How do you grip a helical surface whose greasy patches are interrupted by charged and polar groups? That is the problem posed by this site on a MerR family transcriptional regulator from Pseudomonadota: a binder has to cover leucines and valines while accommodating the lysines, aspartates and glutamines between them.

Target sequence: MKIADVSRKTGLSAHTIRYYEKQGLVKAPSKDASGHRAFNEKDVELLNWVACLKKSGMSLNKIKTYVAAFDAEDNPLATDILEQHLLKLKQQLVDIHHYIDVTDVKIKRLKSLT

Starting minibinder, 71 residues: SEKEELYRYARRLRRDGVPKRIFDVIMDIIEHHGDKNPAEIREFLERVERFNKFSRRLRKQFGLPPADEEQ

The two are predicted to dock like this:
Amino acid sequence: MKIADVSRKTGLSAHTIRYYEKQGLVKAPSKDASGHRAFNEKDVELLNWVACLKKSGMSLNKIKTYVAAFDAEDNPLATDILEQHLLKLKQQLVDIHHYIDVTDVKIKRLKSLT
Amino acid sequence: SEKEELYRYARRLRRDGVPKRIFDVIMDIIEHHGDKNPAEIREFLERVERFNKFSRRLRKQFGLPPADEEQ
């Protein structure tokens, strides 16, 4: 499939997909007989996963390390990276609950003044 | 052990008004990450404690029920 199809399937812009490629977060796709980028379903799955890690706050360097570990079948390292990320995500969940609480209280205060 | 100390801290936070849904996430964190990361989790619990004290004070100031009494 072409980069425009991948962009529709992932919700990532073509610029973002090329940026991920350039940064080494995903491998360059193979070329078809016409010399165009040809993405497969595994490429789309990896792009979705890398985008999830990026959007959820994993640093560029950590994502590169994770992808390299995964490709090298270094399962202990890949697991450790994801476990640390999961710990951060669980902490963020709690922090977000607090931010929601305080914001809601402030909103109620403001509505009572109007 | 350090993990047992984290559980005791979490239970104190629950008694001090941390809502059940937040307490459950804290217990999951300690269960699954407490052996490898006790210092990080302790710092996190200290942050939760500060947030809880602030939320309780703010809610009391505005005549709102404590967060752990949400229905």
């Amino acid at each position: 499939m072409k980069i425009a199809d991948v962009s529709r399937k992932t919700g990532l812009s073509a610029h973002t997909i090329r940026y991920y490629e350039k940064q080494g977060l995903v491998k360059a796709p193979s070329k078809d007989a016409s010399g165009h980028r040809a993405f497969n379903e595994k490429d789309v799955e990896l792009l979705n996963w890398v985008a999830c890690l990026k959007k959820s706050g994993m640093s560029l360097n950590k994502i590169k390390t994770y992808v390299a570990a995964f490709d090298a079948e270094d399962n202990p390292l890949a697991t450790d990276i994801l476990e640390q990320h999961l710990l951060k995500l669980k902490q963020q969940l709690v922090d977000i609950h607090h931010y929601i609480d305080v914001t809601d209280v402030k909103i109620k205060r403001l509505k009572s003044l109007t | 052990s350090e993990k047992e100390e984290l559980y005791r801290y979490a239970r104190r936070l629950r008694r001090d008004g941390v809502p059940k849904r937040i307490f459950d996430v804290i217990m999951d964190i300690i269960e699954h990450h407490g052996d490898k990361n006790p210092a990080e989790i302790r710092e996190f619990l200290e942050r939760v404690e500060r947030f809880n004290k602030f939320s309780r004070r703010l809610r009391k100031q505005f005549g709102l029920p404590p967060a752990d009494e949400e229905q």

All structures and binding effects here are computed, and would need experiments to confirm them. The starting design, which meets the target mainly through its second and third helices, serves as the current lead.

The first mutant is p.Ile41Trp, in binder helix 3, where isoleucine only grazes target Leu87. Introducing it decreases predicted affinity. No reliable bound arrangement emerges, so contacts cannot explain the loss, though the indole may simply be too bulky here.

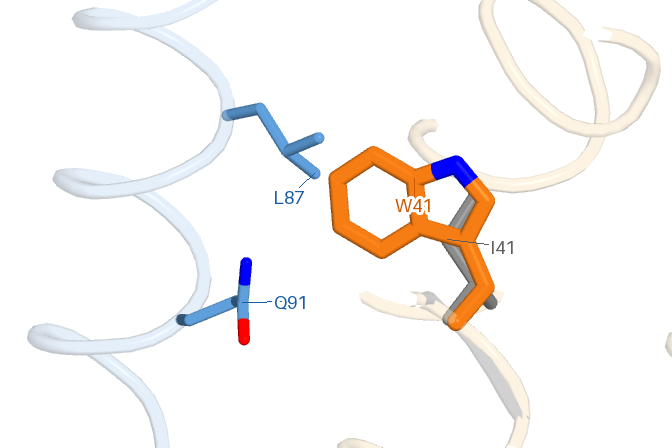
Binder p.Ile41Trp, overlaid on the earlier design's pose near target Leu87 and Gln91, with the old side chain gray, the new one orange and target residues blue. These views use one predicted model apiece and draw its polar contacts as dashes; only those that persist from model to model count as bonds in the text.

Next come p.Phe44Thr, p.Arg59His and p.Phe62Asn, all in helix 3. Phe44 rests against target Gln91 and Val94, Arg59 pairs with target Asp101 and touches Val105, and Phe62 covers target Val105 and Arg109. The computed verdict is essentially no effect, so the current lead stays. Thr44 hydrogen-bonds to target Gln91 and His59 to target Asp101, while His59 and Asn62 both still touch target Val105. The new polar contacts may offset lost packing.

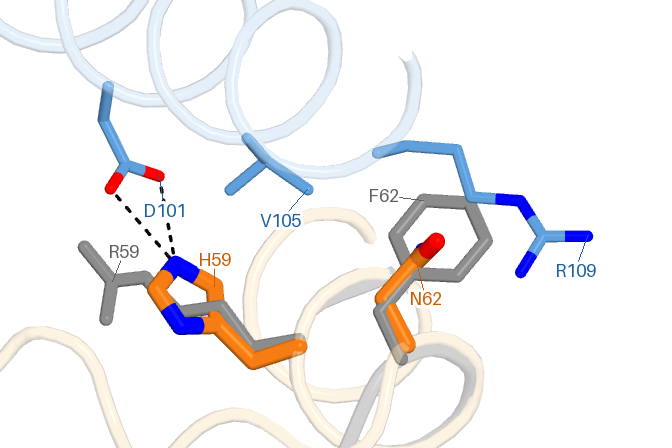
Binder p.Arg59His and p.Phe62Asn beside target Asp101, Val105 and Arg109.

Another mutant combines p.His33Ile in helix 2 with p.Glu40Tyr and p.Leu58Met in helix 3. His33 touches target Leu87 and hydrogen-bonds to Lys90, Glu40 engages target Leu87, Lys88 and Gln91, and Leu58 lies against target Val105 and Lys106. Together, the swaps weaken predicted binding. There is no dependable pose, and this mutant alone cannot say which swap is responsible.

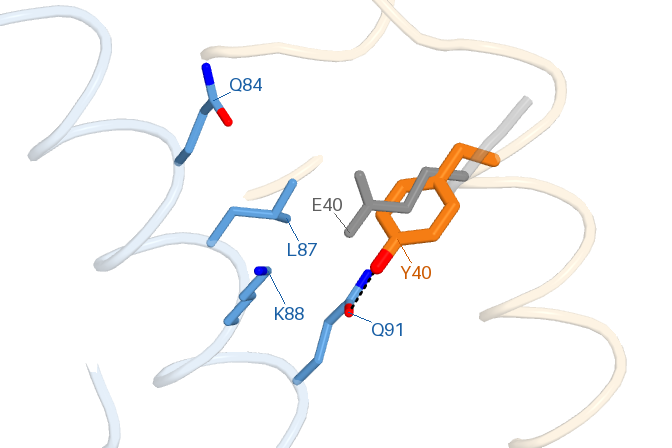
Binder p.Glu40Tyr in the triple mutant, with target Gln84, Leu87, Lys88 and Gln91.

Now take p.Glu40Tyr alone. The glutamate leans on target Leu87, forms a salt bridge with Lys88 and hydrogen-bonds to Gln91. Introducing tyrosine lowers modelled affinity. Again the pose is uncertain, but a large neutral ring cannot replace the charge pairing, and this swap could account for the triple mutant's loss.

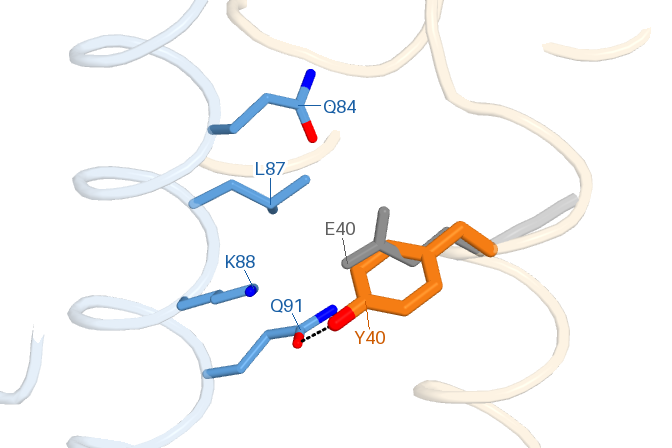
Binder p.Glu40Tyr alone, with target Gln84, Leu87, Lys88 and Gln91.

Near the end of helix 3, p.Phe62Tyr adds a hydroxyl to the ring covering target Val105 and Arg109. The prediction is favorable, and this becomes the current lead. Tyr62 keeps that packing and adds a hydrogen bond to target Lys106. The likely advantage is that it reaches a polar neighbor without giving up aromatic surface.

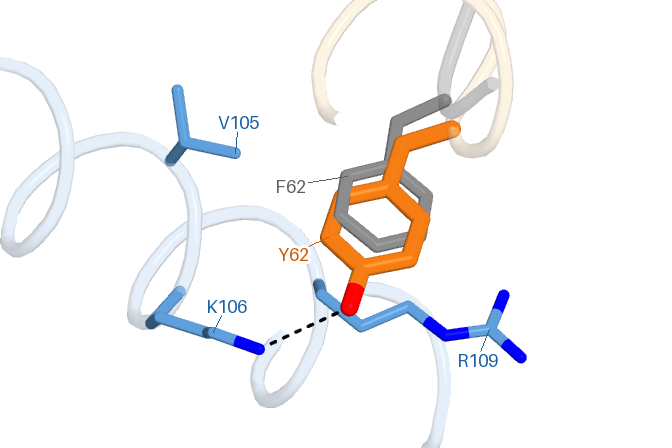
Binder p.Phe62Tyr among target Val105, Lys106 and Arg109.

The next pair is p.Arg21Lys in helix 2 and p.Phe54Tyr in helix 3, where the old residues contact target His97 and Val102, respectively. These conservative swaps strengthen predicted binding, and both carry forward. Each new side chain keeps the same partner, so the contacts neither explain the gain nor assign it to one swap.

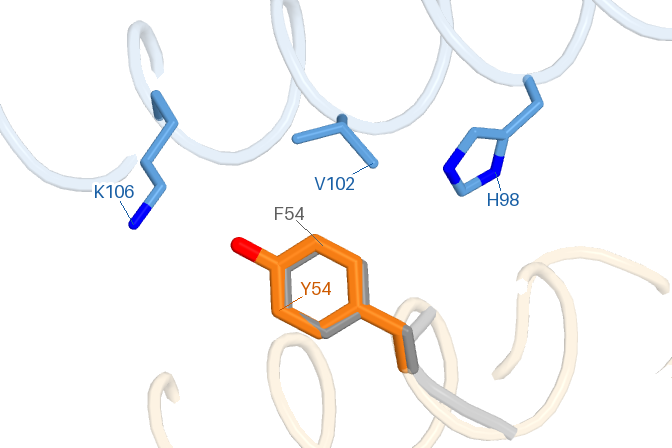
Binder p.Phe54Tyr near target His98, Val102 and Lys106.

In helix 3, p.Phe51Arg comes with the reversion p.Tyr62Phe. Phe51 sits against target His98, while Tyr62 contacts target Val105, Lys106 and Arg109. Introducing both leaves computed affinity about unchanged, and neither is kept. Arg51 retains the target His98 contact, forms a salt bridge with Asp95 and hydrogen-bonds to Tyr99, while Phe62 loses the bond to target Lys106. Since that hydroxyl helps in isolation, a gain at binder position 51 may be cancelling its removal.

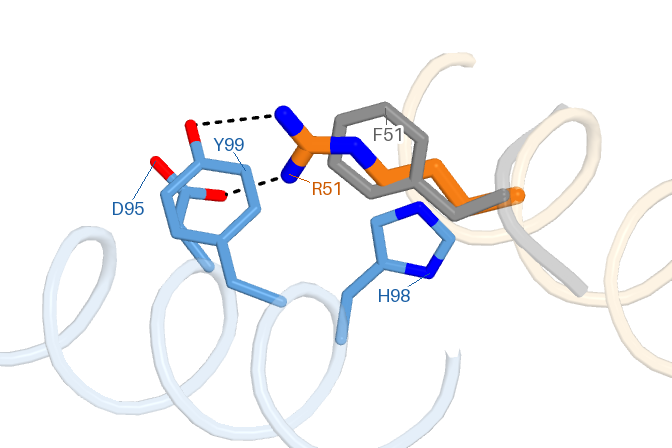
Binder p.Phe51Arg with target Asp95, His98 and Tyr99.

The swap p.Arg47Asn shortens a helix 3 residue that hydrogen-bonds to target Gln91 and pairs with Asp95. Its predicted effect is strongly unfavorable. Asn47 makes no lasting contact with the target, and binder Glu40 loses its packing against target Leu87. Asparagine probably lacks both the reach and the charge this position needs.

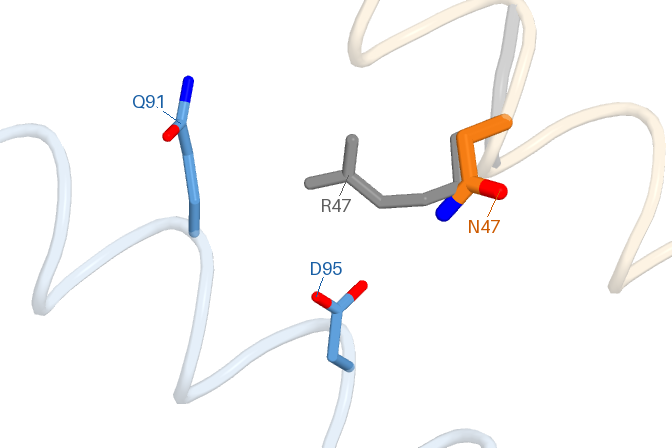
Binder p.Arg47Asn opposite target Gln91 and Asp95.

With p.Gln61Glu, a negative charge arrives at a helix 3 position that has no persistent partner on the target. This swap leaves predicted binding roughly as is, and the current lead stands. Glu61 finds no partner either, which presumably explains the tolerance.

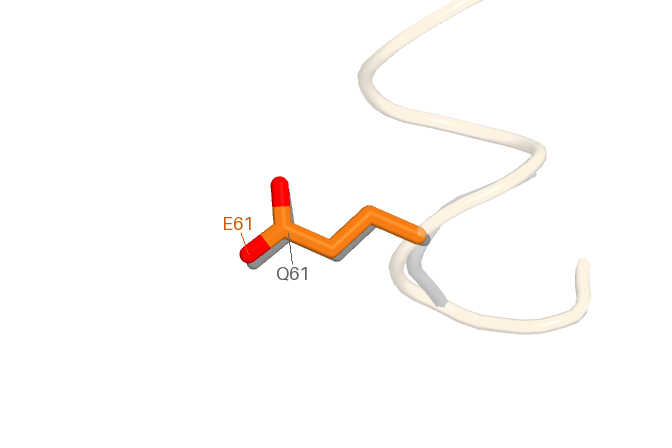
Binder p.Gln61Glu, with no target residue near enough to draw.

The swap p.Glu40Arg reverses the charge of the residue engaging target Leu87, Lys88 and Gln91. Introducing it reduces expected affinity. Arg40 still touches target Leu87 and gains a hydrogen bond to Gln84, but the links to Lys88 and Gln91 disappear. Binder Arg47 also loses target Gln91, and binder Lys21 loses target His97. As with tyrosine, removing the acid beside target Lys88 is a plausible cause.

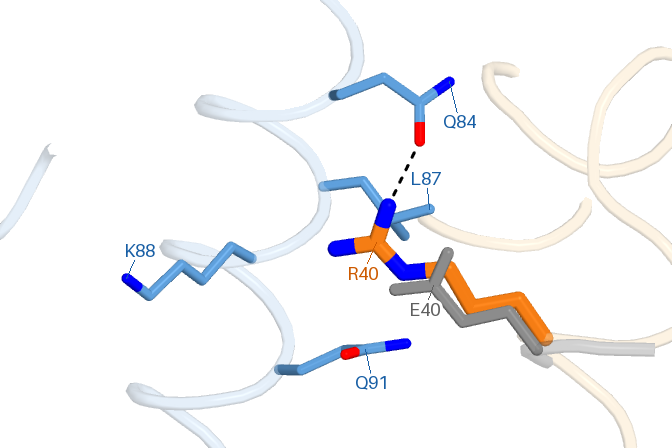
Binder p.Glu40Arg near target Gln84, Leu87, Lys88 and Gln91.

Next, p.Arg47Thr puts a small, branched side chain in place of the arginine spanning target Gln91 and Asp95. The computed result is highly unfavorable. Threonine holds on to neither, and binder Glu40 again loses contact with target Leu87. The match with asparagine suggests that polarity alone cannot stand in for a long, cationic side chain.

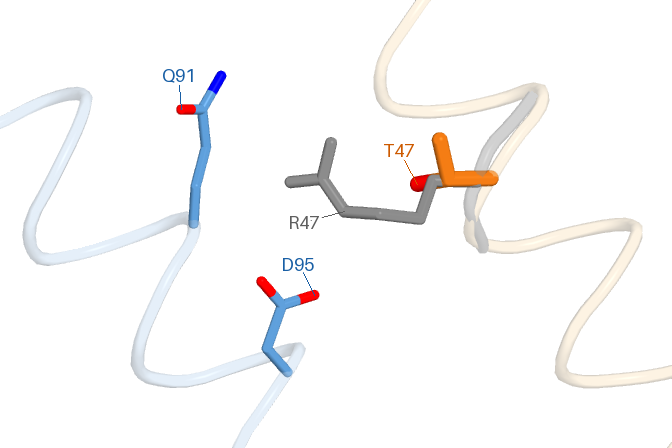
Binder p.Arg47Thr opposite target Gln91 and Asp95.

Another mutant joins p.Ile22Ser in helix 2 with p.Phe51Gln and p.Lys60Arg in helix 3. Ile22 touches target Val94 and His97, Phe51 touches target His98, and Lys60 has no stable target contact. This combination strengthens modelled binding and becomes the current lead. Ser22 hydrogen-bonds to target His97, Gln51 keeps target His98 and hydrogen-bonds to Asp95, and Arg60 remains unengaged. Binder Val25 also gains packing against target Lys90. Better matching of polar groups may be the reason, but no swap is tested alone.

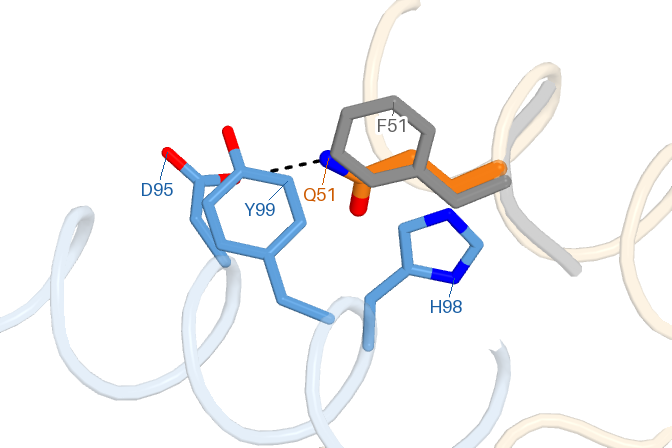
Binder p.Phe51Gln beside target Asp95, His98 and Tyr99.

Now consider p.His33Tyr and p.Lys36Val in helix 2, with p.Ala67His in the tail loop. In the current lead, His33 contacts target Leu86 and Leu87 and hydrogen-bonds to Lys90, Lys36 pairs with target Glu83, and Ala67 just brushes target Asp101. Introducing these swaps sharply decreases predicted affinity. Tyr33 keeps only target Leu87 and Val36 disengages, although His67 settles against target Asp101. Binder Glu40 loses target Leu87 and Lys88, and binder Arg47 loses target Gln91, so the disruption seems to spread through the neighboring polar network.

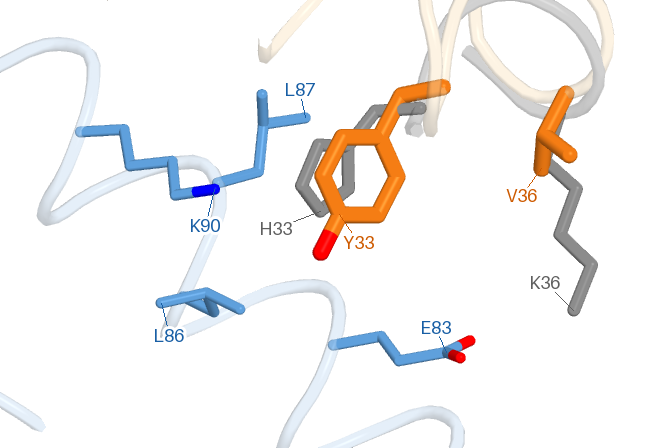
Binder p.His33Tyr and p.Lys36Val with target Glu83, Leu86, Leu87 and Lys90.

The next mutant carries p.Asp28Glu in helix 2, plus p.Glu40Gln and p.Arg59Pro. The old residues form salt bridges with target Lys90, Lys88 and Asp101, respectively. The prediction is very unfavorable. Those bridges vanish: Glu28 only skims target Lys90, Gln40 retains just target Leu87, and Pro59 scarcely reaches target Arg109. Binder Arg47, Ser55 and Leu58 lose contacts too. Proline may distort helix 3, but its effect cannot be separated from the lost charge pairs.

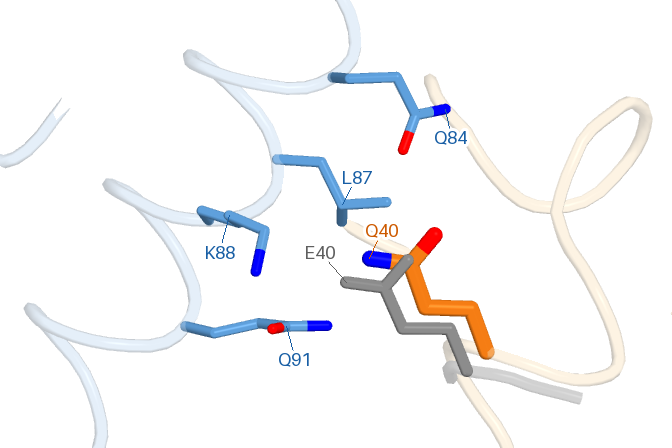
Binder p.Glu40Gln near target Gln84, Leu87, Lys88 and Gln91.

The swaps p.Asp28Thr, p.Phe44Leu and p.Arg59Ala replace the binder's partners for target Lys90, for Gln91 and Val94, and for Asp101 and Val105, respectively. This set weakens computed binding. Thr28 hardly meets target Lys90, Leu44 keeps only target Gln91, and Ala59 disengages. Binder Lys21 picks up a salt bridge to target Asp101, and binder His32 a hydrogen bond to target Lys90, but these apparently do not make up the losses.

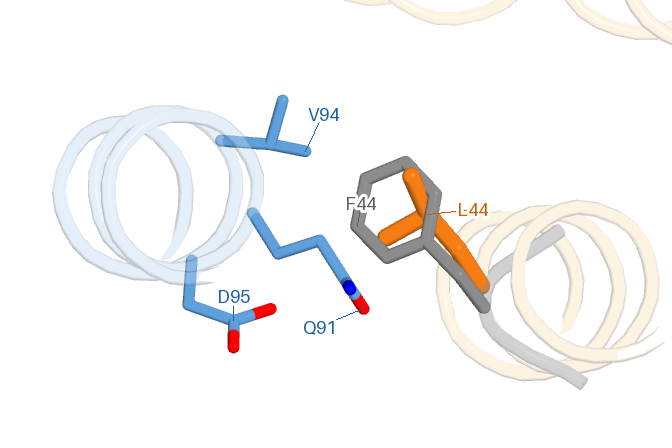
Binder p.Phe44Leu beside target Gln91, Val94 and Asp95.

The pair p.Ile29Tyr and p.Arg47Trp places aromatic rings where Ile29, in helix 2, nestles against target Lys90 and Gln91, and where Arg47 binds target Gln91 and Asp95. Introducing them greatly lowers predicted affinity. No trustworthy pose is available to inspect. Crowding is possible, and losing the arginine fits the other results at binder position 47, but the tyrosine's share is unknown.

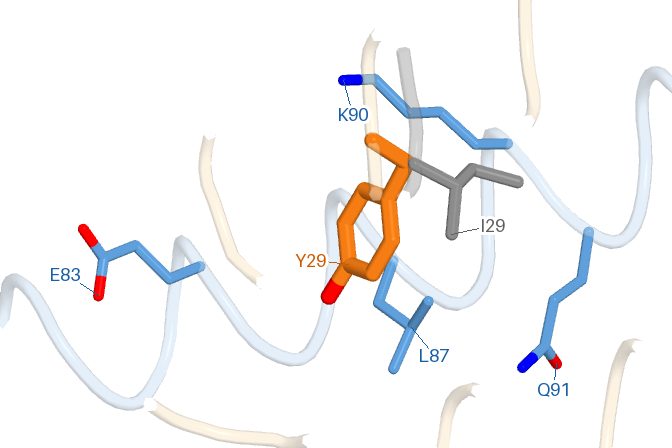
Binder p.Ile29Tyr near target Glu83, Leu87, Lys90 and Gln91.

The best design overall carries p.Arg21Lys, p.Ile22Ser, p.Phe51Gln, p.Phe54Tyr, p.Lys60Arg and p.Phe62Tyr. It is predicted to bind far better than the starting design, with a confidently modelled interface.

Final sequence: SEKEELYRYARRLRRDGVPKKSFDVIMDIIEHHGDKNPAEIREFLERVERQNKYSRRLRRQYGLPPADEEQ

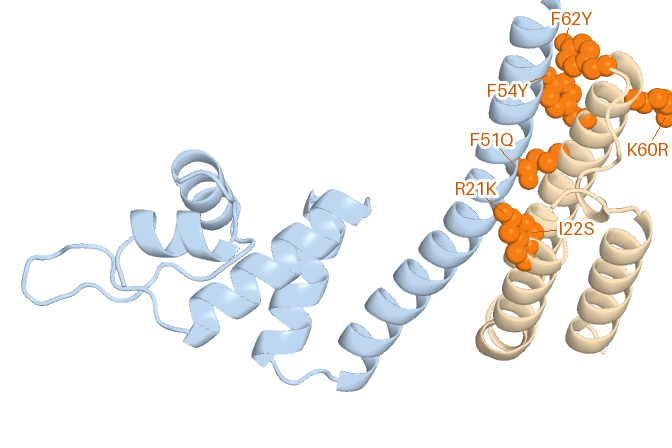
The whole final complex, with the target pale blue, the binder pale orange and side chains that differ from the start shown as orange spheres.

For this target, the predictions favor a strip of hydrophobic packing bordered by matched charges. The clearest needs are a long cation at binder position 47, reaching target Gln91 and Asp95, and an acid at binder position 40, facing target Lys88. Binder Asp28, His33 and Lys36, which engage target Lys90 and Glu83, also look worth keeping, though that evidence comes from combined swaps. Binder Val25, Ile29, Phe44 and Leu58 supply packing along the target helix.

Tyrosine is favored at binder position 62, where it both packs and hydrogen-bonds. Lys21 with Tyr54, and Ser22 with Gln51 and Arg60, are supported only as groups. Binder positions 44 and 59 tolerate hydrogen-bonding replacements in one combination, and position 61 accepts an acid. The predictions argue against short side chains at binder position 47, removing the acid at 40, tryptophan at 41 and, less directly, proline within helix 3.